# Antibody replacements against a Drexlerviridae tail assembly chaperone

Target, the tail assembly chaperone: MSKKFKITLGRLPDFKLPVSMTLQNGETGDMCFTVRHLKASELQEMMQQEKPVSDVEFIKTIASGWDLEEEFNDENIAELLSLFPMAAASMMEAYTAAMIGARAKN

Starting antibody Fv, numbered sequentially along each chain: VH: EVQLVESGGGLVQPGGSLRLSCAASGFTTTLGSDHWVRQAPGKGLEWVASIKLSSGSTYYADSVKGRFTISADTSKNTAYLQMNSLRAEDTAVYYCARLYFIVLQSRMYWGQGTLVTVSS VL: DIQMTQSPSSLSASVGDRVTITCRASQSINILLAWYQQKPGKAPKLLIYSATSLQSGVPSRFSGSRSGTDFTLTISSLQPEDFATYYCQQSYSPLLTFGQGTKVEIK

Structure prediction before any mutation:
């Protein structure tokens, strides 16, 4: 079944974003973030910062939660990144595909 | 605060080898790729090689395929360009650059360049 | 490979002139186009990223625009420090490509 939402002006609701990560040994890990529907201007503002945002800051800006047992907070996001160094890039690829219908560049 | 510093340039004979390094600081994300771009005397900018920071996927210009290898050590925040079988036409200033991207937004940070001269 | 066709290859202009440089991409690159200024002996300096976004510290007389695969850099009132070579560059593909360059010279 296709899923549809009613288009309304203003902030669109948060949504679930499945993210898959491939480890160096070929195994995959799956998780699901709850993500904000950011406007194009908000994404541009993130890019305009003098320093690139860190992977932790990127995840916190895009997501408001996840389906992991651990609490969604800075310490646990950093732990995720220590175990899965590609997690932010994997999330960005999935988010791009969901938001604008384009696959992020490899 | 974001800095890219190249090293390893110099004079080398044809057929020789050099390894360039690009040490990055102030940039701690995986949302990007590292690149080498060269400029021969009096010429335009020519892309040489790329490596994606997330996957390690590598890409090469046809002019350097089989002779050059790009690599990265993420623990040292450093990219490398191994240049083998060097030719006179490889003489150029070699810049490293880091592309940072978020959802169809991208911005490039550049080093100051290192000169490679291939001459007998 | 994505080809970037930049024009003109050179131009002569006076201080105060409006200068326009164009790049055409051989395929869609969305907004992933940058403009650089380069002076002899220096690294390229970023002017515009994402087709229209002005880099911090770059004067507002520089602007970028896009129409499909056609991209334009405009200098609204040329200043003495603007005499340089300008390049466009796409980042849509990891196989980066640059325009051939446009040398802006004093008349």
């Amino acid at each position: 079944m296709s899923k549809k939402f009613k288009i309304t002006l203003g902030r669109l609701p948060d949504f679930k974003l499945p993210v898959s990560m491939t480890l160096q040994n070929g195994e995959t890990g799956d998780m699901c973030f709850t993500v904000r529907h950011l406007k194009a201007s908000e994404l541009q503002e993130m890019m305009q910062q003098e320093k690139p945002v860190s992977d932790v800051e990127f995840i916190k800006t895009i997501a408001s939660g996840w389906d992991l047992e651990e609490e969604f907070n800075d310490e646990n996001i950093a732990e995720l990144l220590s175990l899965f160094p590609m997690a932010a890039a994997s999330m960005m690829e999935a988010y791009t595909a969901a938001m604008i219908g384009a696959r992020a560049k490899n | 605060e974001v800095q890219l510093v190249e090293s390893g340039g110099g004079l080398v004979q044809p057929g020789g080898s050099l390894r360039l390094s690009c040490a990055a600081s102030g940039f701690t994300t995986t949302l990007g790729s590292d690149h080498w771009v060269r400029q021969a005397p009096g010429k335009g900018l020519e892309w040489v090689a790329s490596i994606k920071l997330s996957s390690g996927s590598t890409y090469y210009a046809d002019s350097v395929k089989g002779r050059f290898t790009i690599s990265a050590d993420t623990s040292k925040n450093t990219a490398y360009l191994q240049m083998n079988s060097l030719r006179a036409e490889d003489t150029a200033v070699y810049y490293c650059a880091r592309l940072y991207f978020i959802v169809l937004q991208s911005r490039m940070y550049w080093g100051q360049g290192t000169l490679v001269t291939v001459s007998s | 490979d994505i080809q970037m066709t930049q024009s003109p290859s050179s131009l002569s202009a006076s201080v105060g002139d409006r200068v326009t440089i164009t790049c055409r991409a051989s395929q869609s690159i969305n907004i992933l186009l940058a403009w650089y200024q380069q002076k002899p002996g220096k690294a390229p300096k970023l002017l515009i990223y994402s087709a229209t976004s002005l880099q911090s510290g770059v004067p507002s007389r520089f602007s970028g625009s896009r129409s499909g695969t056609d991209f334009t850099l405009t200098i609204s009132s040329l200043q003495p420090e603007d005499f340089a070579t300008y390049y466009c560059q796409q980042s849509y593909s990891p196989l980066l490509t640059f325009g051939q360059g446009t040398k802006v010279e004093i008349k």

All structures and binding outcomes here are predicted by computer rather than measured.

## Round 1: VH T28Q and F101Y

VH T28 makes no lasting contact, while VH F101 in CDR-H3 rests against target M92. What follows from making both more polar?

Result: Computed binding is essentially unchanged, so the starting design remains the running best. VH Q28 stays free and VH Y101 still meets target M92, suggesting that the added hydroxyl is tolerated.

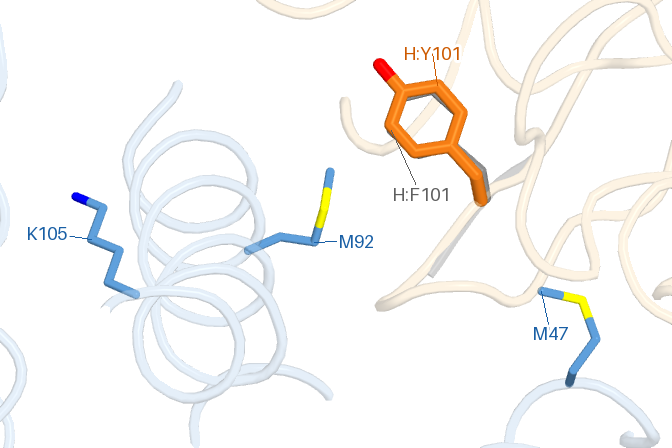
VH F101Y near target M47, M92 and K105, with the old side chain gray, the new one orange and target residues blue. Only one of the repeated predictions is pictured each time, with dashes for its possible hydrogen bonds; the discussion ignores those that don't recur across predictions.

## Round 2: VH L31D and K52R

VH L31 in CDR-H1 nestles among target F58, A88, A89 and M92, and VH K52 grazes target N106. How do aspartate and arginine fare?

Result: The modelled interaction gets far weaker, and both replacements are dropped. No reliable pose emerges. Burying a charge in a hydrophobic patch is the likelier cause, though neither change is tested alone.

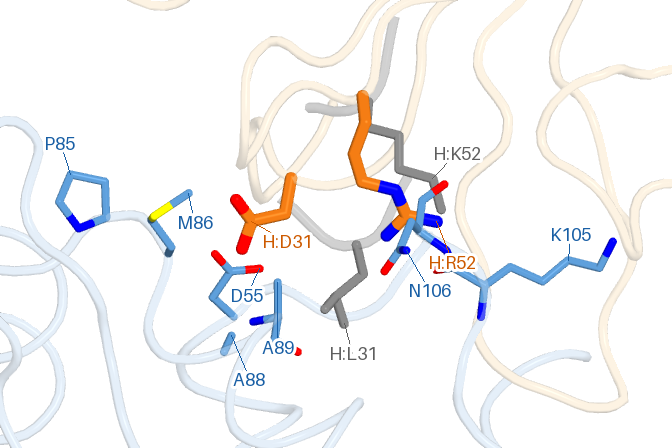
VH L31D and K52R, overlaid on the earlier pose, near target D55, A88, A89 and N106.

## Round 3: VH S55A

VH S55 in CDR-H2 has no regular partner on the target. Does its hydroxyl matter?

Result: Computed binding holds level, and the running best stays. Alanine makes no lasting contact either, so the hydroxyl appears dispensable.

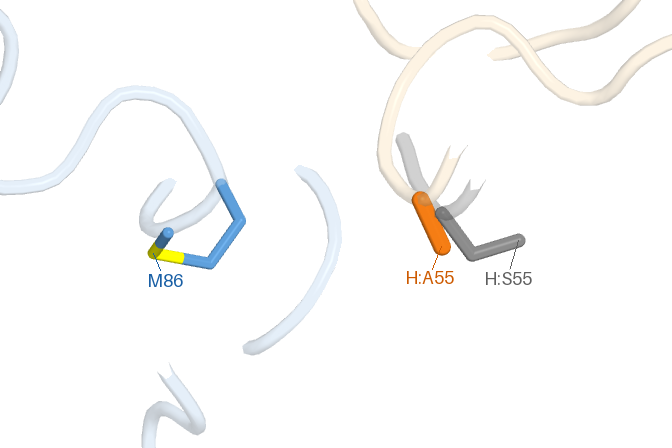
VH S55A near target M86.

## Round 4: VH Y100G and Y109F

Both CDR-H3 tyrosines touch target P52. VH Y100 also meets target M47 and hydrogen-bonds to the target's V53 backbone. What happens when one loses its side chain and the other its hydroxyl?

Result: The variant badly underperforms in silico and is discarded. Its placement becomes uncertain. Glycine probably does more harm, removing a ring and a hydrogen bond while loosening the loop.

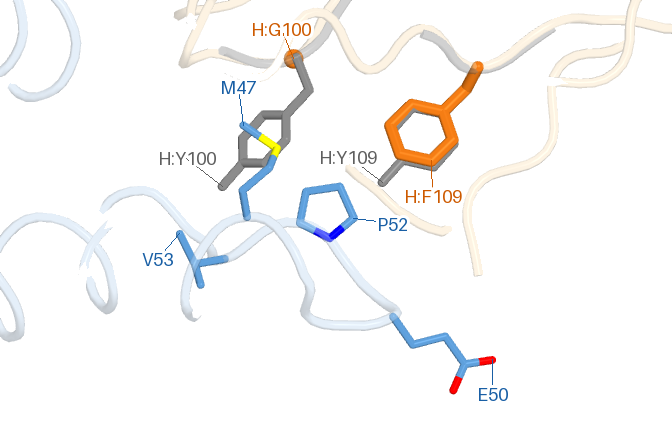
VH Y100G and Y109F, overlaid on the earlier pose, near target M47, E50, P52 and V53.

## Round 5: VH F27L and S55E

VH F27 in CDR-H1 lies against target P52, while VH S55 is unengaged. How do a smaller hydrophobe and an acid compare?

Result: Computed binding goes down sharply, so neither is kept. No dependable pose shows why. Losing a favorable ring against proline could be responsible, as could the new charge.

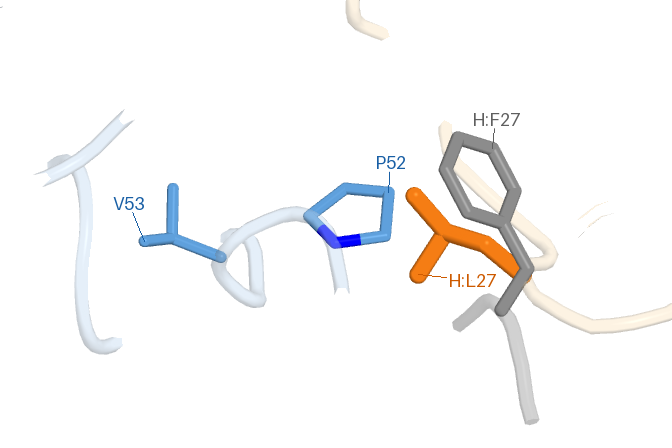
VH F27L near target P52 and V53.

## Round 6: VH L104R

VH L104 in CDR-H3 touches I100 on a target helix. What does a long, charged side chain do here?

Result: This variant is predicted to bind far more weakly and is set aside. The complex has no trustworthy arrangement. This lone replacement suggests that target I100 needs a nonpolar partner.

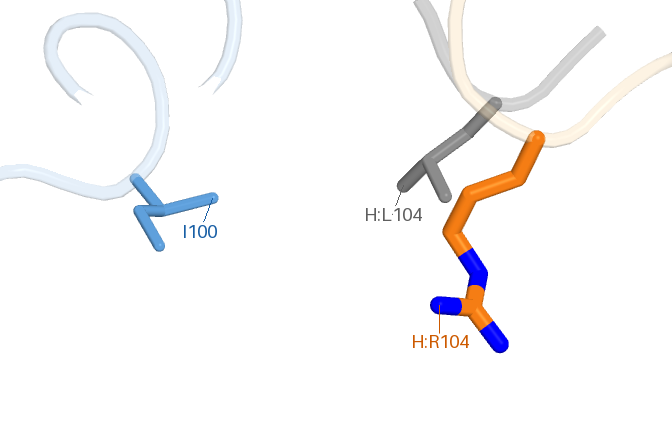
VH L104R near target I100.

## Round 7: VH L31M and V103L

VH L31 contacts target F58, A88, A89 and M92, and VH V103 contacts target L43, Y95 and T96. What is the effect of longer hydrophobes?

Result: The modelled interaction gets weaker, and the running best stands. VH M31 loses the target alanines, VH L103 trades target Y95 for M99 and I100, and VH F101 leaves target M92. The longer side chains may disturb the fit, despite new contacts with target M86 and E93, including a salt bridge from VH K52.

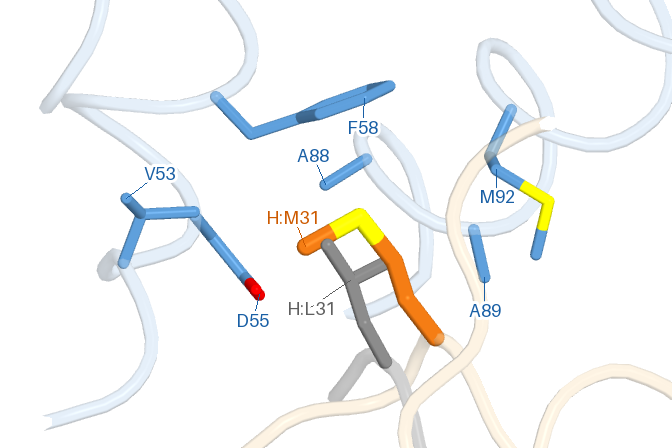
VH L31M near target F58, A88, A89 and M92.

## Round 8: VH I102L and VL S93R

VH I102 sits against target M46, M47 and F58, while VL S93 in CDR-L3 has no lasting partner. Do an isomer and a new charge make a difference?

Result: Computed binding goes down, and both are dropped. VH L102 keeps the same partners and VL R93 finds none, so the contacts leave the loss unexplained.

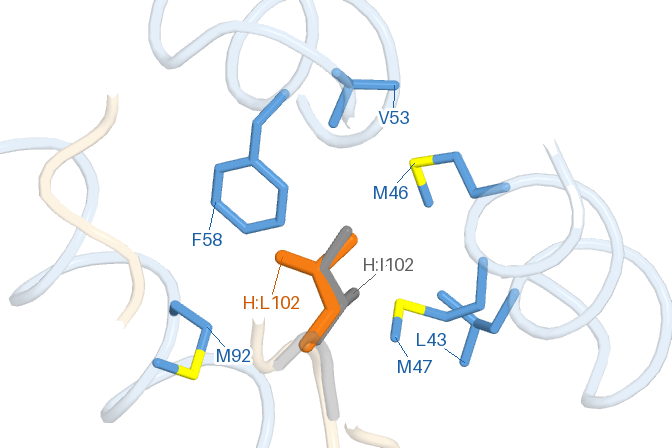
VH I102L near target M46, M47 and F58.

## Round 9: VH T28L and T30I

VH T28 is unengaged, while VH T30 hydrogen-bonds to target D55 through both backbone and side chain. How does CDR-H1 respond to hydrophobic replacements?

Result: The pair falls far behind in silico and is not kept. The pose is unreliable. Isoleucine cannot make the side-chain hydrogen bond, but that alone may not account for the loss.

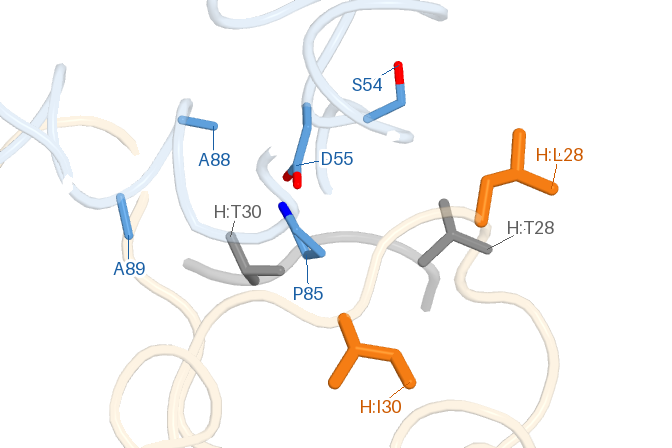
VH T30I and T28L, overlaid on the earlier pose, near target S54, D55 and P85.

## Round 10: VH T30L and S55N

Again VH T30 starts bonded to target D55, and VH S55 is free. What do leucine and asparagine bring?

Result: Computed binding is about the same, leaving the running best in place. VH L30 keeps the backbone bond and reaches target P85 and M86, while VH N55 stays free. VH T28 gains a backbone bond to target D55, perhaps compensating for the lost hydroxyl. Round 9's loss may therefore reflect isoleucine's shape or VH T28L.

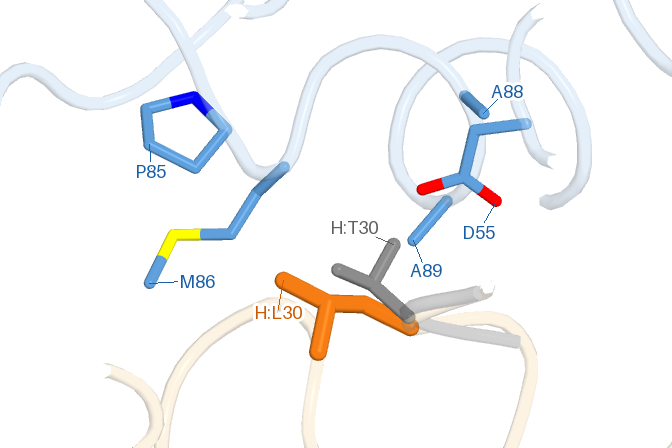
VH T30L near target D55, P85 and M86.

## Round 11: VH G26F and S54T

VH G26 brushes target K51, and VH S54 brushes target M86 and A89. What does extra bulk do at these margins?

Result: The modelled interaction gets much weaker, and the variant is dropped. No convincing pose remains. CDR-H1 may need glycine's backbone freedom, or threonine may crowd CDR-H2.

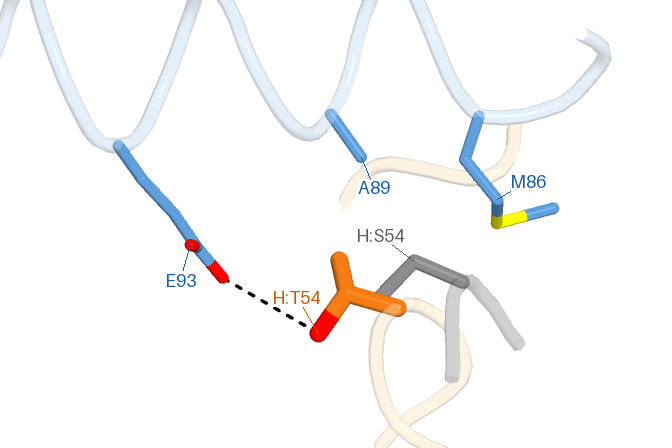
VH S54T near target M86, A89 and E93.

## Round 12: VH L53P

VH L53 in CDR-H2 makes no lasting target contact. What comes of restricting its backbone with proline?

Result: The variant outperforms the starting design in silico and becomes the running best. Proline only skims target M86, but VH T30 now meets that residue and VH S54 hydrogen-bonds to target E93, although VH L31 loses target A89. Proline may help by positioning its neighbors.

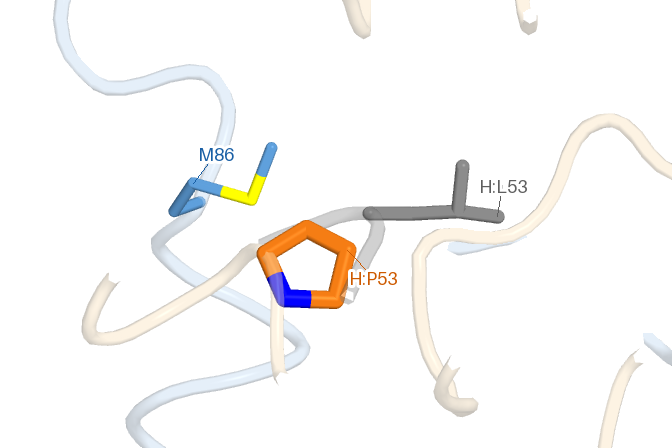
VH L53P near target M86.

## Round 13: VH F101N and Q105Y

VH F101 rests against target M92, and VH Q105 lies along target L43, Q44 and M47. What if CDR-H3 loses one ring and gains another?

Result: The new design is predicted to bind more tightly and takes over as the running best. VH N101 only grazes target M47 and M92, while VH Y105 keeps glutamine's partners. Tyrosine may cover that helix better, though the credit cannot be divided.

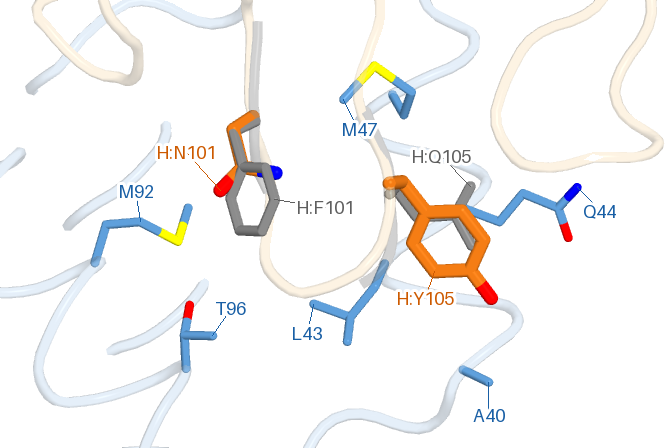
VH Q105Y and F101N near target L43, Q44, M47 and M92.

## Round 14: VH T29A and Y100W

In the running best, VH T29 touches target S54 and hydrogen-bonds to target D55 and the target's V53 backbone. VH Y100 bonds to that backbone too, and contacts target M47 and P52. How do alanine and tryptophan compare?

Result: Computed binding goes down steeply, and neither is kept. VH A29 disengages, while VH W100 adds nonpolar contact with target M46 and V53 but loses its hydrogen bond. The extra surface apparently cannot replace the polar anchors. VH E1 also sits unfavorably near target E50.

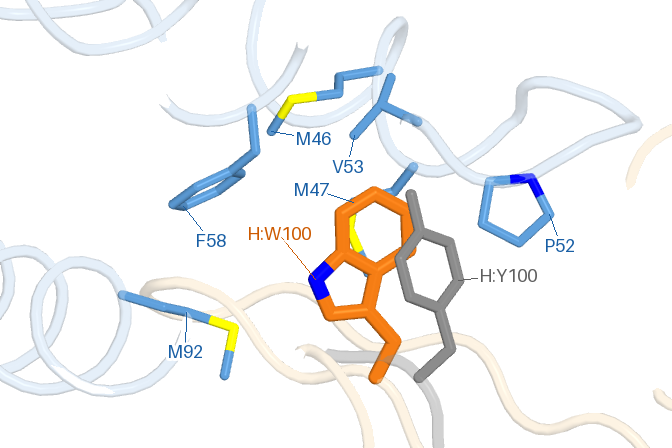
VH Y100W near target M46, M47, P52 and V53.

## Round 15: VH S106D and VL Y49W

VH S106 skims target M47, and the framework residue VL Y49 leans against it. What do an acid and a larger ring change?

Result: The modelled interaction gets stronger, giving a new running best. VH D106 remains peripheral, while VL W49 spans target Q44, M47 and Q48. VH Y105 gains a hydrogen bond to the target's A40 backbone, and VL Y92 meets target R103. Broader coverage by tryptophan plausibly helps, although aspartate may contribute.

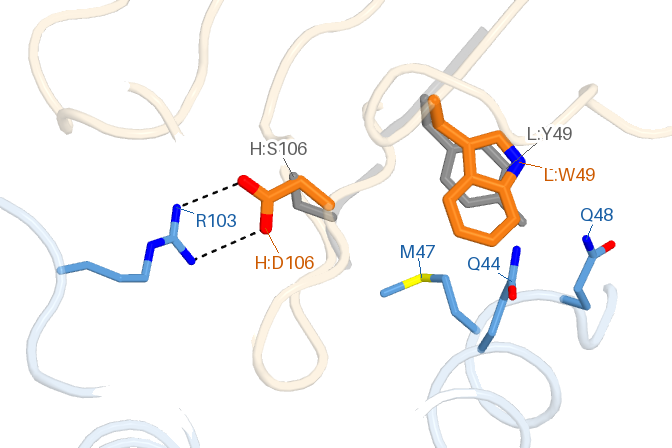
VL Y49W and VH S106D near target Q44, M47, Q48 and R103.

## What the predictions favor

The best design carries VH L53P, F101N, Q105Y and S106D with VL Y49W, and is predicted to bind far more tightly than the start.

Final design: VH: EVQLVESGGGLVQPGGSLRLSCAASGFTTTLGSDHWVRQAPGKGLEWVASIKPSSGSTYYADSVKGRFTISADTSKNTAYLQMNSLRAEDTAVYYCARLYNIVLYDRMYWGQGTLVTVSS VL: DIQMTQSPSSLSASVGDRVTITCRASQSINILLAWYQQKPGKAPKLLIWSATSLQSGVPSRFSGSRSGTDFTLTISSLQPEDFATYYCQQSYSPLLTFGQGTKVEIK

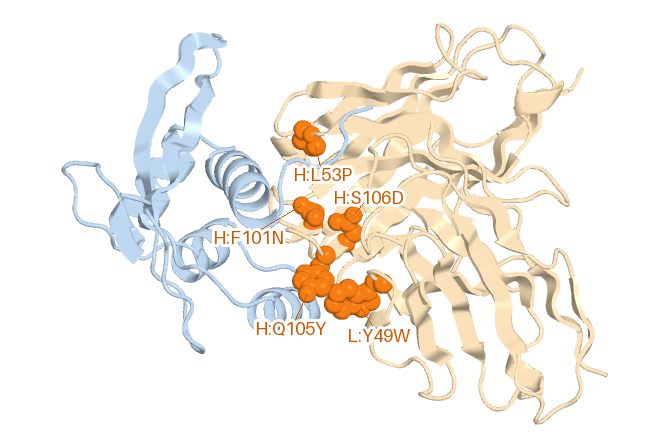
The final complex, with the target pale blue, the antibody pale orange and changed side chains as orange spheres.

The predictions favor aliphatic side chains against the target's hydrophobic helices. VH L31 and I102 meet target F58 and M92, VH V103 meets target L43 and Y95, and VH L104 meets target I100. Aromatics at VH 105 and VL 49 cover target Q44 and M47, while proline suits VH 53.

Around target P52, the favored arrangement has rings at VH 27, 100 and 109. Hydrogen bonds from VH T29, T30, Y100 and R107 hold target D55 and the nearby backbone. VH 101 needs no ring, and VH 55 accepts alanine or asparagine.

Avoid charges facing the hydrophobic patches, longer side chains at VH 31 and 103 together, and losing the hydroxyls of VH T29 and Y100. Most of these cautions rest on paired replacements, so individual effects remain uncertain.